Tuning a minibinder against a CHY-type zinc-finger protein

How can a helical binder grip a surface where oily and polar groups lie side by side? The site on the putative CHY-type Zn-finger protein from Corynebacterium renale mixes tryptophan, tyrosine and leucine with histidines, asparagines and loop backbone. A binder must cover the nonpolar parts without depriving the polar ones of hydrogen-bond partners. All structures here are computed, so every effect on binding is a prediction rather than a measurement.

Target sequence: MPIIGINTDHAGRCAHWHSDADVVANKCAACQEFFACYLCHNALRNHTFAPMPLDQEAVMCGSCGYRMDYRAYTGRRACPGCGHSFNSGCQNHGNLYFDLGNT

Starting binder, 79 residues: SEAKAEKVYNRYYKKNADKYIAKAKKAGAKTKAEAKKLLGKYETAMFKAISKELGKHEALDMVHKLHKHLVKVLDKELN

Here is the predicted structure of the unmutated complex.
Amino acid sequence: MPIIGINTDHAGRCAHWHSDADVVANKCAACQEFFACYLCHNALRNHTFAPMPLDQEAVMCGSCGYRMDYRAYTGRRACPGCGHSFNSGCQNHGNLYFDLGNT
Amino acid sequence: SEAKAEKVYNRYYKKNADKYIAKAKKAGAKTKAEAKKLLGKYETAMFKAISKELGKHEALDMVHKLHKHLVKVLDKELN
Repeated sequence: MPIIGINTDHAGRCAHWHSDADVVANKCAACQEFFACYLCHNALRNHTFAPMPLDQEAVMCGSCGYRMDYRAYTGRRACPGCGHSFNSGCQNHGNLYFDLGNT
Repeated sequence: SEAKAEKVYNRYYKKNADKYIAKAKKAGAKTKAEAKKLLGKYETAMFKAISKELGKHEALDMVHKLHKHLVKVLDKELN
């Protein structure tokens, strides 16, 4: 499954987030494609990133392709499939990527 | 740090709202979708500038807030 973004490498690190740990890709509910980050999506599409329902496998590790839903992803420091580190600060941006039911 | 974040937000919101709407209209954007794509492209520059002052994670939060406000303005200005 490809990861879409600006200047994106093989693991989904992009022009905005390029540290070793920046390998988490998120699926937009509107276009159903994985993006390297929120900013990449909004720069490349004509709509705002649409948050995904919590029970969908809308998170992917770009290092190995391991897919996760919100519950499997939240709080994890590394990929369950391959052990690659995740950027822990990204856990604070769930409201951008997931439909948490708040208005 | 909270006061700093609020000052940065007010500067970028106030400074850029009319500027980005005017740029979209000058570039010929006639629909909300066209304007949103242009806004998305400019947000990379906003993210980089705010990141220098606040850090990347705070910058992402700030750009998200700015995006929501600018989209509301676009919805009023365009069909």

The binder meets the target through its second and third helices. Each mutant is built on the running best, initially the starting design, and compared with it. Substitutions always refer to the binder.

Mutant 1. F47I replaces a helix 2 phenylalanine that rests against target H16, W17 and L39. The predicted result is a large loss of affinity. No reliable bound arrangement emerges, so there are no new contacts to inspect. A shorter, branched isoleucine probably cannot cover these residues as a flat ring does.

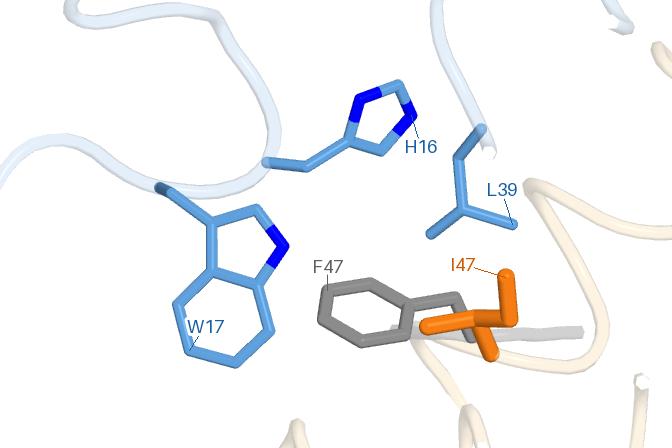
F47I laid onto the earlier design's pose near target H16, W17 and L39, with the old side chain gray, the new one orange and target residues blue. Each close-up shows one of several predicted models, with close polar atoms joined by dashes; the description keeps to bonds found in a majority of the models.

Mutant 2. H57N changes a helix 3 histidine that touches target W17, G89, C90 and H93 and hydrogen-bonds to N87 and H93. With this substitution, the binder is predicted to bind about equally well, and the running best stays. The asparagine keeps only a contact with target H93. The contacts do not explain why losing so much costs so little.

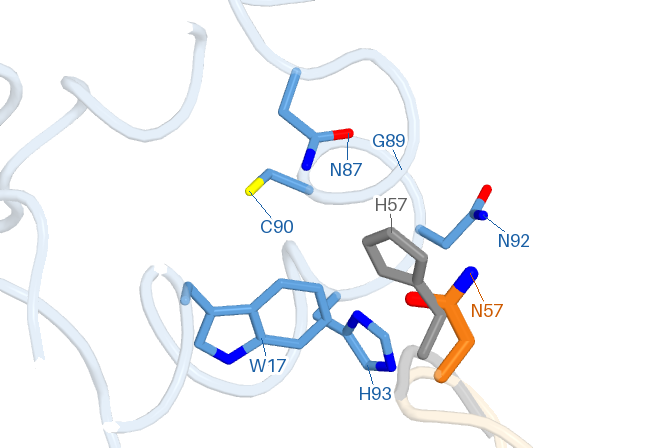
H57N beside target W17, N87, G89, C90 and H93.

Mutant 3. A33T, K36L, F47Q and L60M come together. In helix 2, A33 touches target N46, K36 grazes N42 and N46, and F47 meets H16, W17 and L39. In helix 3, L60 lies against target W17, L39, H93 and L96. This mutant is predicted to be a much weaker binder. The model finds no convincing placement for it. Losing the ring at 47 is a plausible cause, given mutant 1, but the four effects cannot be separated.

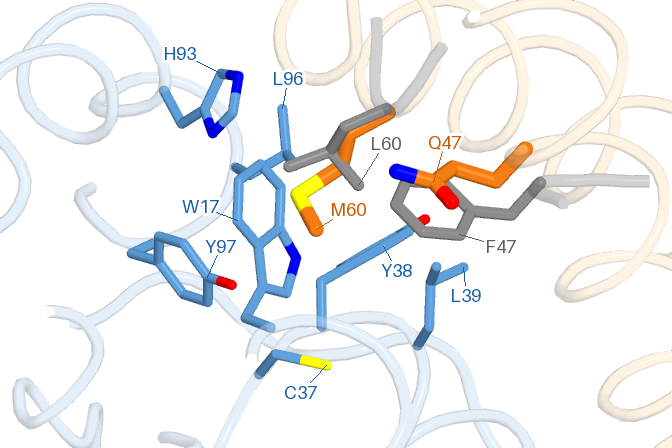
L60M and F47Q among target W17, Y38, L39, H93 and L96.

Mutant 4. E43S, K56Y, H57S and D61E mainly alter polar contacts. E43 brushes target L39 and N42, while K56 lies on W17 and hydrogen-bonds to the H16 backbone. H57 bonds to target N87 and H93, and D61 also bonds to H93. Incorporating the set is expected to reduce affinity sharply. Its bound position is uncertain. Disturbing several hydrogen bonds at once may be too costly, though no single substitution can be blamed.

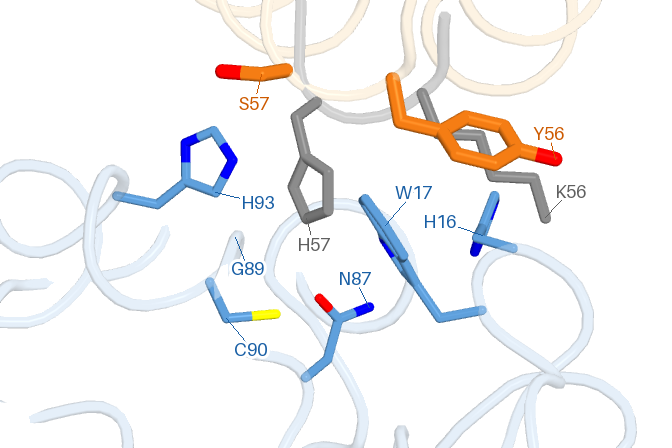
H57S and K56Y laid onto the earlier design's pose near target H16, W17, N87 and H93.

Mutant 5. G40Y, F47L, L60H and H64Y span both helices. G40 only skims target N42 and A43, F47 and L60 share target W17 and L39, and H64 leans on Y38 and L96. Once these substitutions are made, the modelled interaction is severely undermined. No dependable complex is obtained. Removing the ring at 47 and putting a polar group at 60 could both spoil the nonpolar packing, but neither is isolated here.

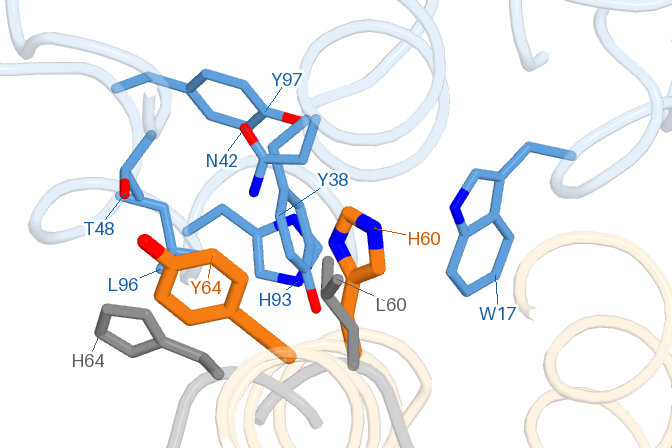
L60H and H64Y near target W17, Y38, H93 and L96.

Mutant 6. G40M, E43Q, L60I and D61E are combined. G40 and E43 have only glancing contacts around target N42, L60 covers W17, L39, H93 and L96, and D61 bonds to H93. The set is predicted to benefit binding, and it becomes the running best. M40 reaches target N42, N46, H47 and T48, and Q43 hydrogen-bonds to Y38 and N42. I60 trades target L96 for Y38, while E61 bonds to both H93 and N95. Binder A33, K37 and K41 give up some packing. Wider coverage and added hydrogen bonds may account for the gain, but the credit belongs to the group.

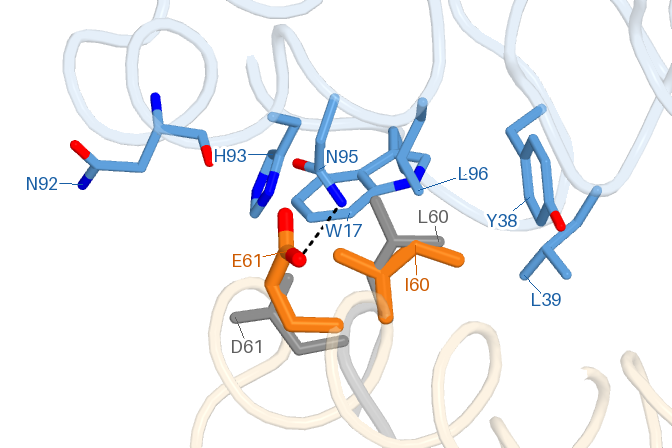
L60I and D61E beside target W17, Y38, L39, H93, N95 and L96.

Mutant 7. K48F replaces a helix 2 lysine that has no lasting contact with the target. The prediction is a gain in affinity, and F48 is carried forward. The new ring settles against target H16. Binder I60 also picks up target L96, although the bonds from Q43 to target Y38 and from E61 to target N95 disappear. Phenylalanine likely offers the histidine ring a firmer surface than a flexible lysine can.

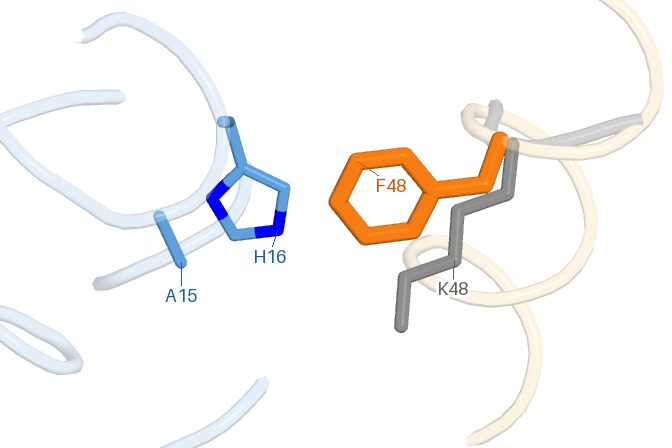
K48F next to target A15 and H16.

Mutant 8. V63L enlarges a helix 3 valine that makes only marginal contact with target L39. If it is made, the binder is expected to bind far worse. L63 does pack against target L39, and binder H67 gains a bond to target T48. However, binder H64 loses its bond to target Y38, and K37 leaves target N46. The extra bulk may shift the helices, though these modest changes hardly explain so large a drop.

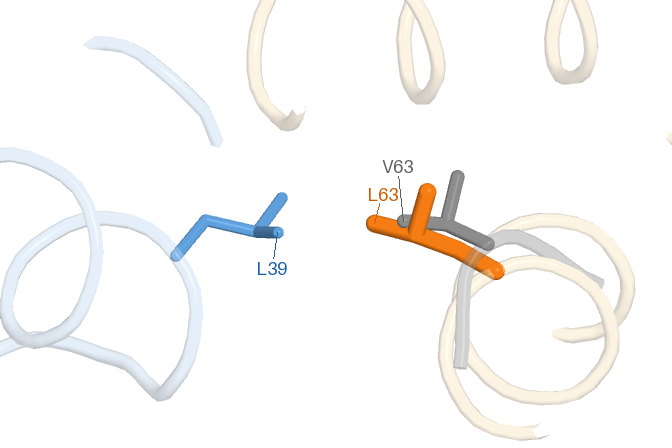
V63L facing target L39.

Mutant 9. Q43L removes a helix 2 amide that hydrogen-bonds to target N42. The mutant is a weaker binder than the running best in the prediction. L43 finds no stable partner, and binder M40 slips from target N46 and H47 toward A43. New contacts from binder H64 and H67 to target Y38 evidently do not compensate. Leucine cannot hydrogen-bond through its side chain, which probably makes it a poor match for the asparagine.

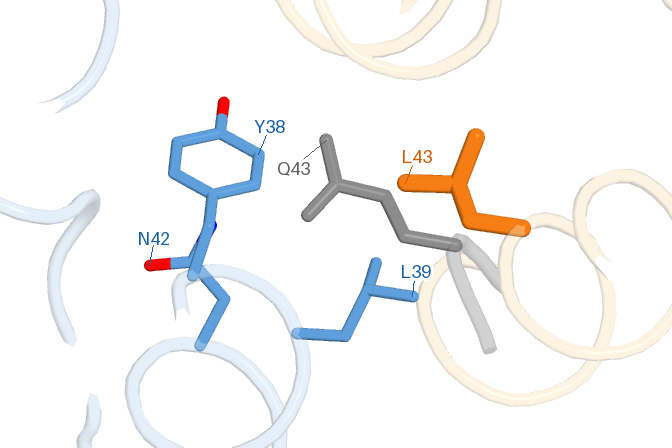
Q43L near target Y38, L39 and N42.

Mutant 10. H57L replaces the histidine that lies along target W17, G89, C90 and H93 and bonds to N87 and H93. Incorporating it is predicted to reduce affinity. Leucine still touches target W17, G89 and H93, with a backbone hydrogen bond to H93, but the bond to N87 is gone and binder E61 loses its bond to H93. Since asparagine was tolerated in the starting design with less contact, polarity may matter more here than coverage.

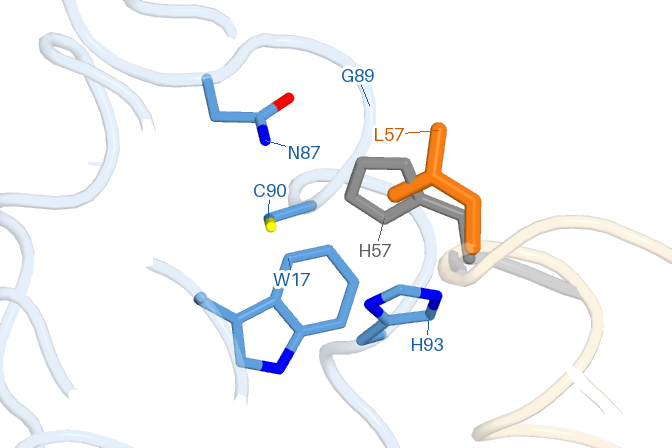
H57L beside target W17, N87, G89, C90 and H93.

Mutant 11. M40E puts an acid in place of the methionine spanning target N42, N46, H47 and T48. Once it is made, the computed interaction is weakened. E40 keeps target N42 and T48 and adds a hydrogen bond to T48, but leaves N46 and H47. That bond may not repay the cost of drawing a charged group partly out of water.

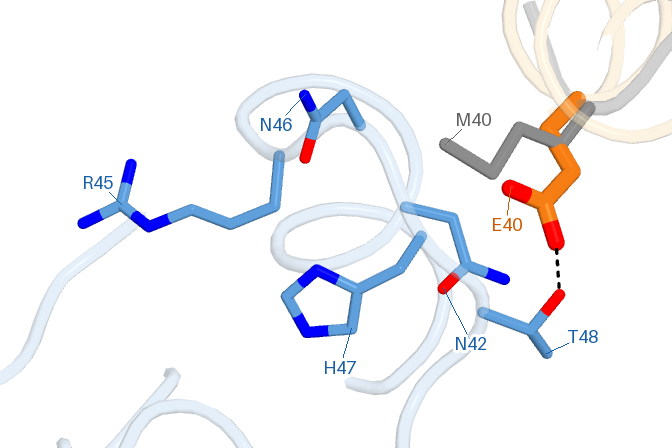
M40E beside target N42, N46, H47 and T48.

Mutant 12. I60F changes the helix 3 residue surrounded by target W17, Y38, L39, H93 and L96. It is likely, by prediction, to be highly beneficial for binding, and it joins the running best. F60 retains all those neighbors, extends to target C37 and Y97, and forms a backbone hydrogen bond with Y38. Binder K41, Q43 and E61 also gain contacts, while H64 loses a bond to target Y38. The ring appears to fill an aromatic-lined hollow that isoleucine left partly empty.

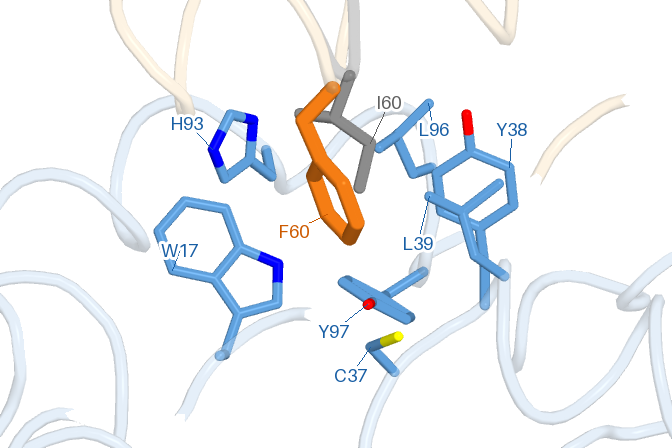
I60F among target W17, C37, Y38, L39, H93, L96 and Y97.

Mutant 13. F47Y adds a hydroxyl to the ring that now sits on target H16 and L39. The predicted outcome is a loss of affinity. Y47 keeps both contacts and hydrogen-bonds to the target H16 backbone, but binder K56 loses its own bond there. The hydroxyl seems merely to displace an existing partner while adding polarity to a packed spot.

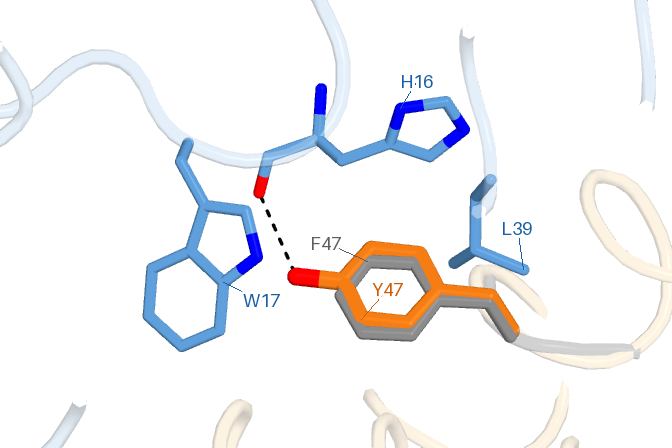
F47Y near target H16, W17 and L39.

Mutant 14. H64M replaces a helix 3 histidine that touches target L96 and makes a backbone hydrogen bond with Y38. With it, the binder is predicted to bind much worse. M64 packs only against target Y38, and binder H57 loses its contact with target C90 and its bond to H93. The histidine may help seat the whole helix in a way that flexible methionine cannot.

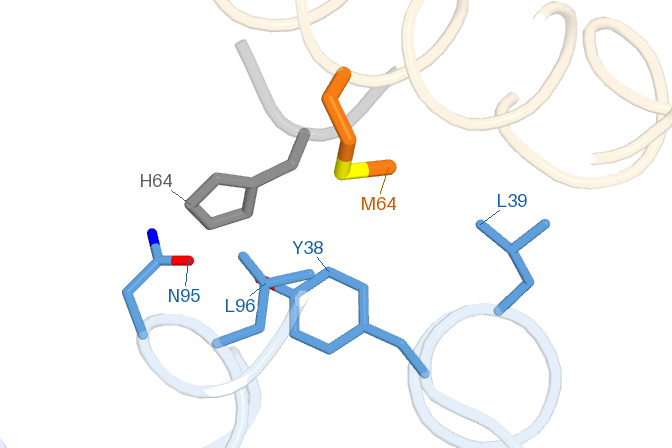
H64M beside target Y38, L39, N95 and L96.

Mutant 15. M40A trims the side chain that stretches over target N42, N46, H47 and T48. This mutant is expected to be about as effective a binder as the running best, which keeps M40. Alanine touches only target N42, and binder K41 loses its bond to that residue's backbone. Methionine's broad reach therefore seems to contribute little, so glutamate's penalty more likely came from its charge than from lost packing.

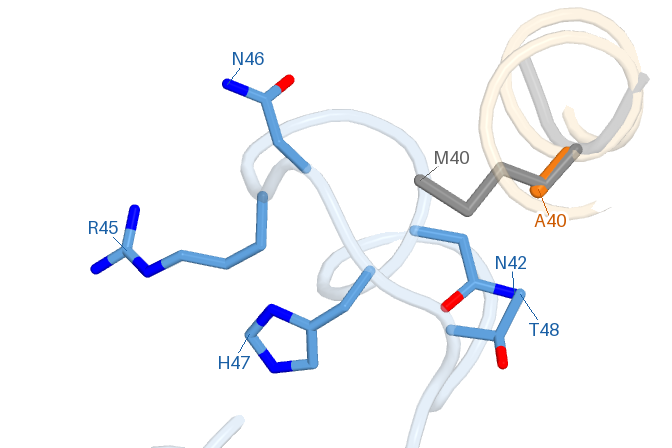
M40A near target N42, N46, H47 and T48.

Mutant 16. M40Y places a large ring where methionine meets target N42, N46, H47 and T48. Incorporating it lowers the predicted affinity. Y40 keeps all those contacts and hydrogen-bonds to target T48, including its backbone. Yet binder K41 loses its bonds to the backbone of target N42 and R45. Alanine shed the N42 bond harmlessly, so the further loss at R45, or crowding by the ring, may be responsible.

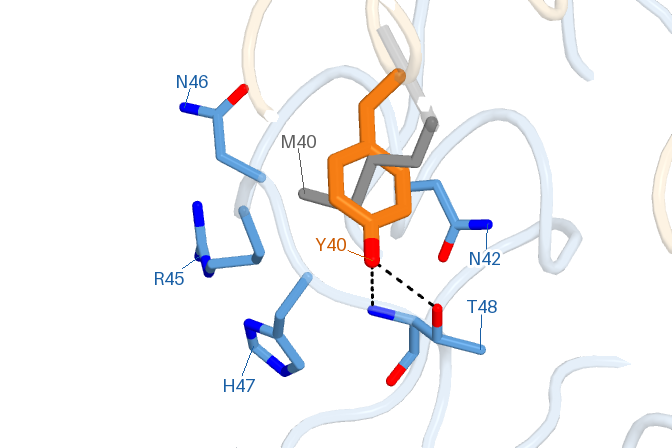
M40Y against target N42, N46, H47 and T48.

Mutant 17. K41W, F60Q, V63W and H64I are made together. K41 bonds to the backbone of target N42, A43 and R45, and F60 fills the hollow around W17, Y38 and Y97. V63 grazes target Y38 and L39, and H64 engages Y38 and L96. Once all four are made, the predicted interaction is badly undermined. No trustworthy pose remains. Earlier results at 60, 63 and 64 suggest several possible causes, which this mutant cannot distinguish.

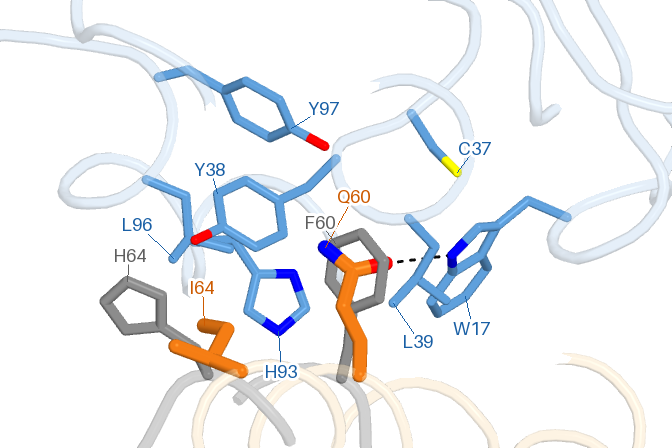
F60Q and H64I among target W17, Y38, L39, H93, L96 and Y97.

The best design overall is mutant 12, which differs from the start by G40M, E43Q, K48F, L60F and D61E. Its interface is modelled with confidence, and it is predicted to bind far better than the starting design.

Final binder: SEAKAEKVYNRYYKKNADKYIAKAKKAGAKTKAEAKKLLMKYQTAMFFAISKELGKHEAFEMVHKLHKHLVKVLDKELN

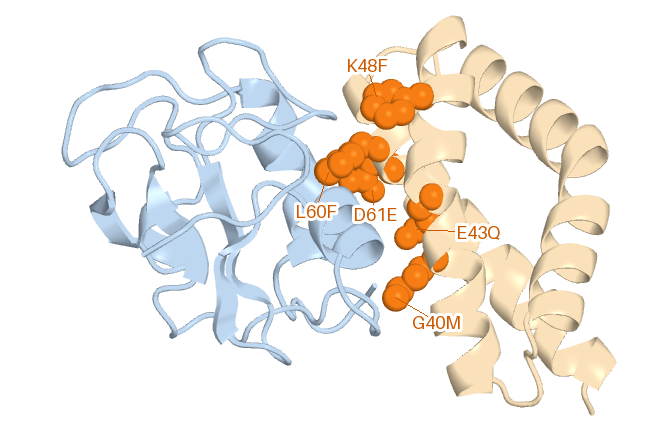
The whole final complex, with the target pale blue, the binder pale orange and the side chains that differ from the start shown as orange spheres.

For this target, the predictions favor an aromatic core with polar partners around it. Phenylalanine at binder position 60 fills the hollow lined by target W17, Y38, L39, H93, L96 and Y97. Phenylalanines at 47 and 48 cover target H16, and position 47 prefers its plain ring to either isoleucine or tyrosine.

Around that core, they favor glutamine at 43 for target N42, histidine at 64 beside target Y38 and L96, and a polar residue at 57 near target H93. Binder K41, T44, K56 and E61 supply further hydrogen bonds, though none is tested alone. Position 40 accepts methionine or alanine, and 63 does better as valine than as leucine.

The predictions argue against swapping the polar residues at 43, 57 or 64 for oily chains, and against glutamate or tyrosine at 40. A new hydrogen bond is no guarantee of better predicted binding, so always check what it displaces.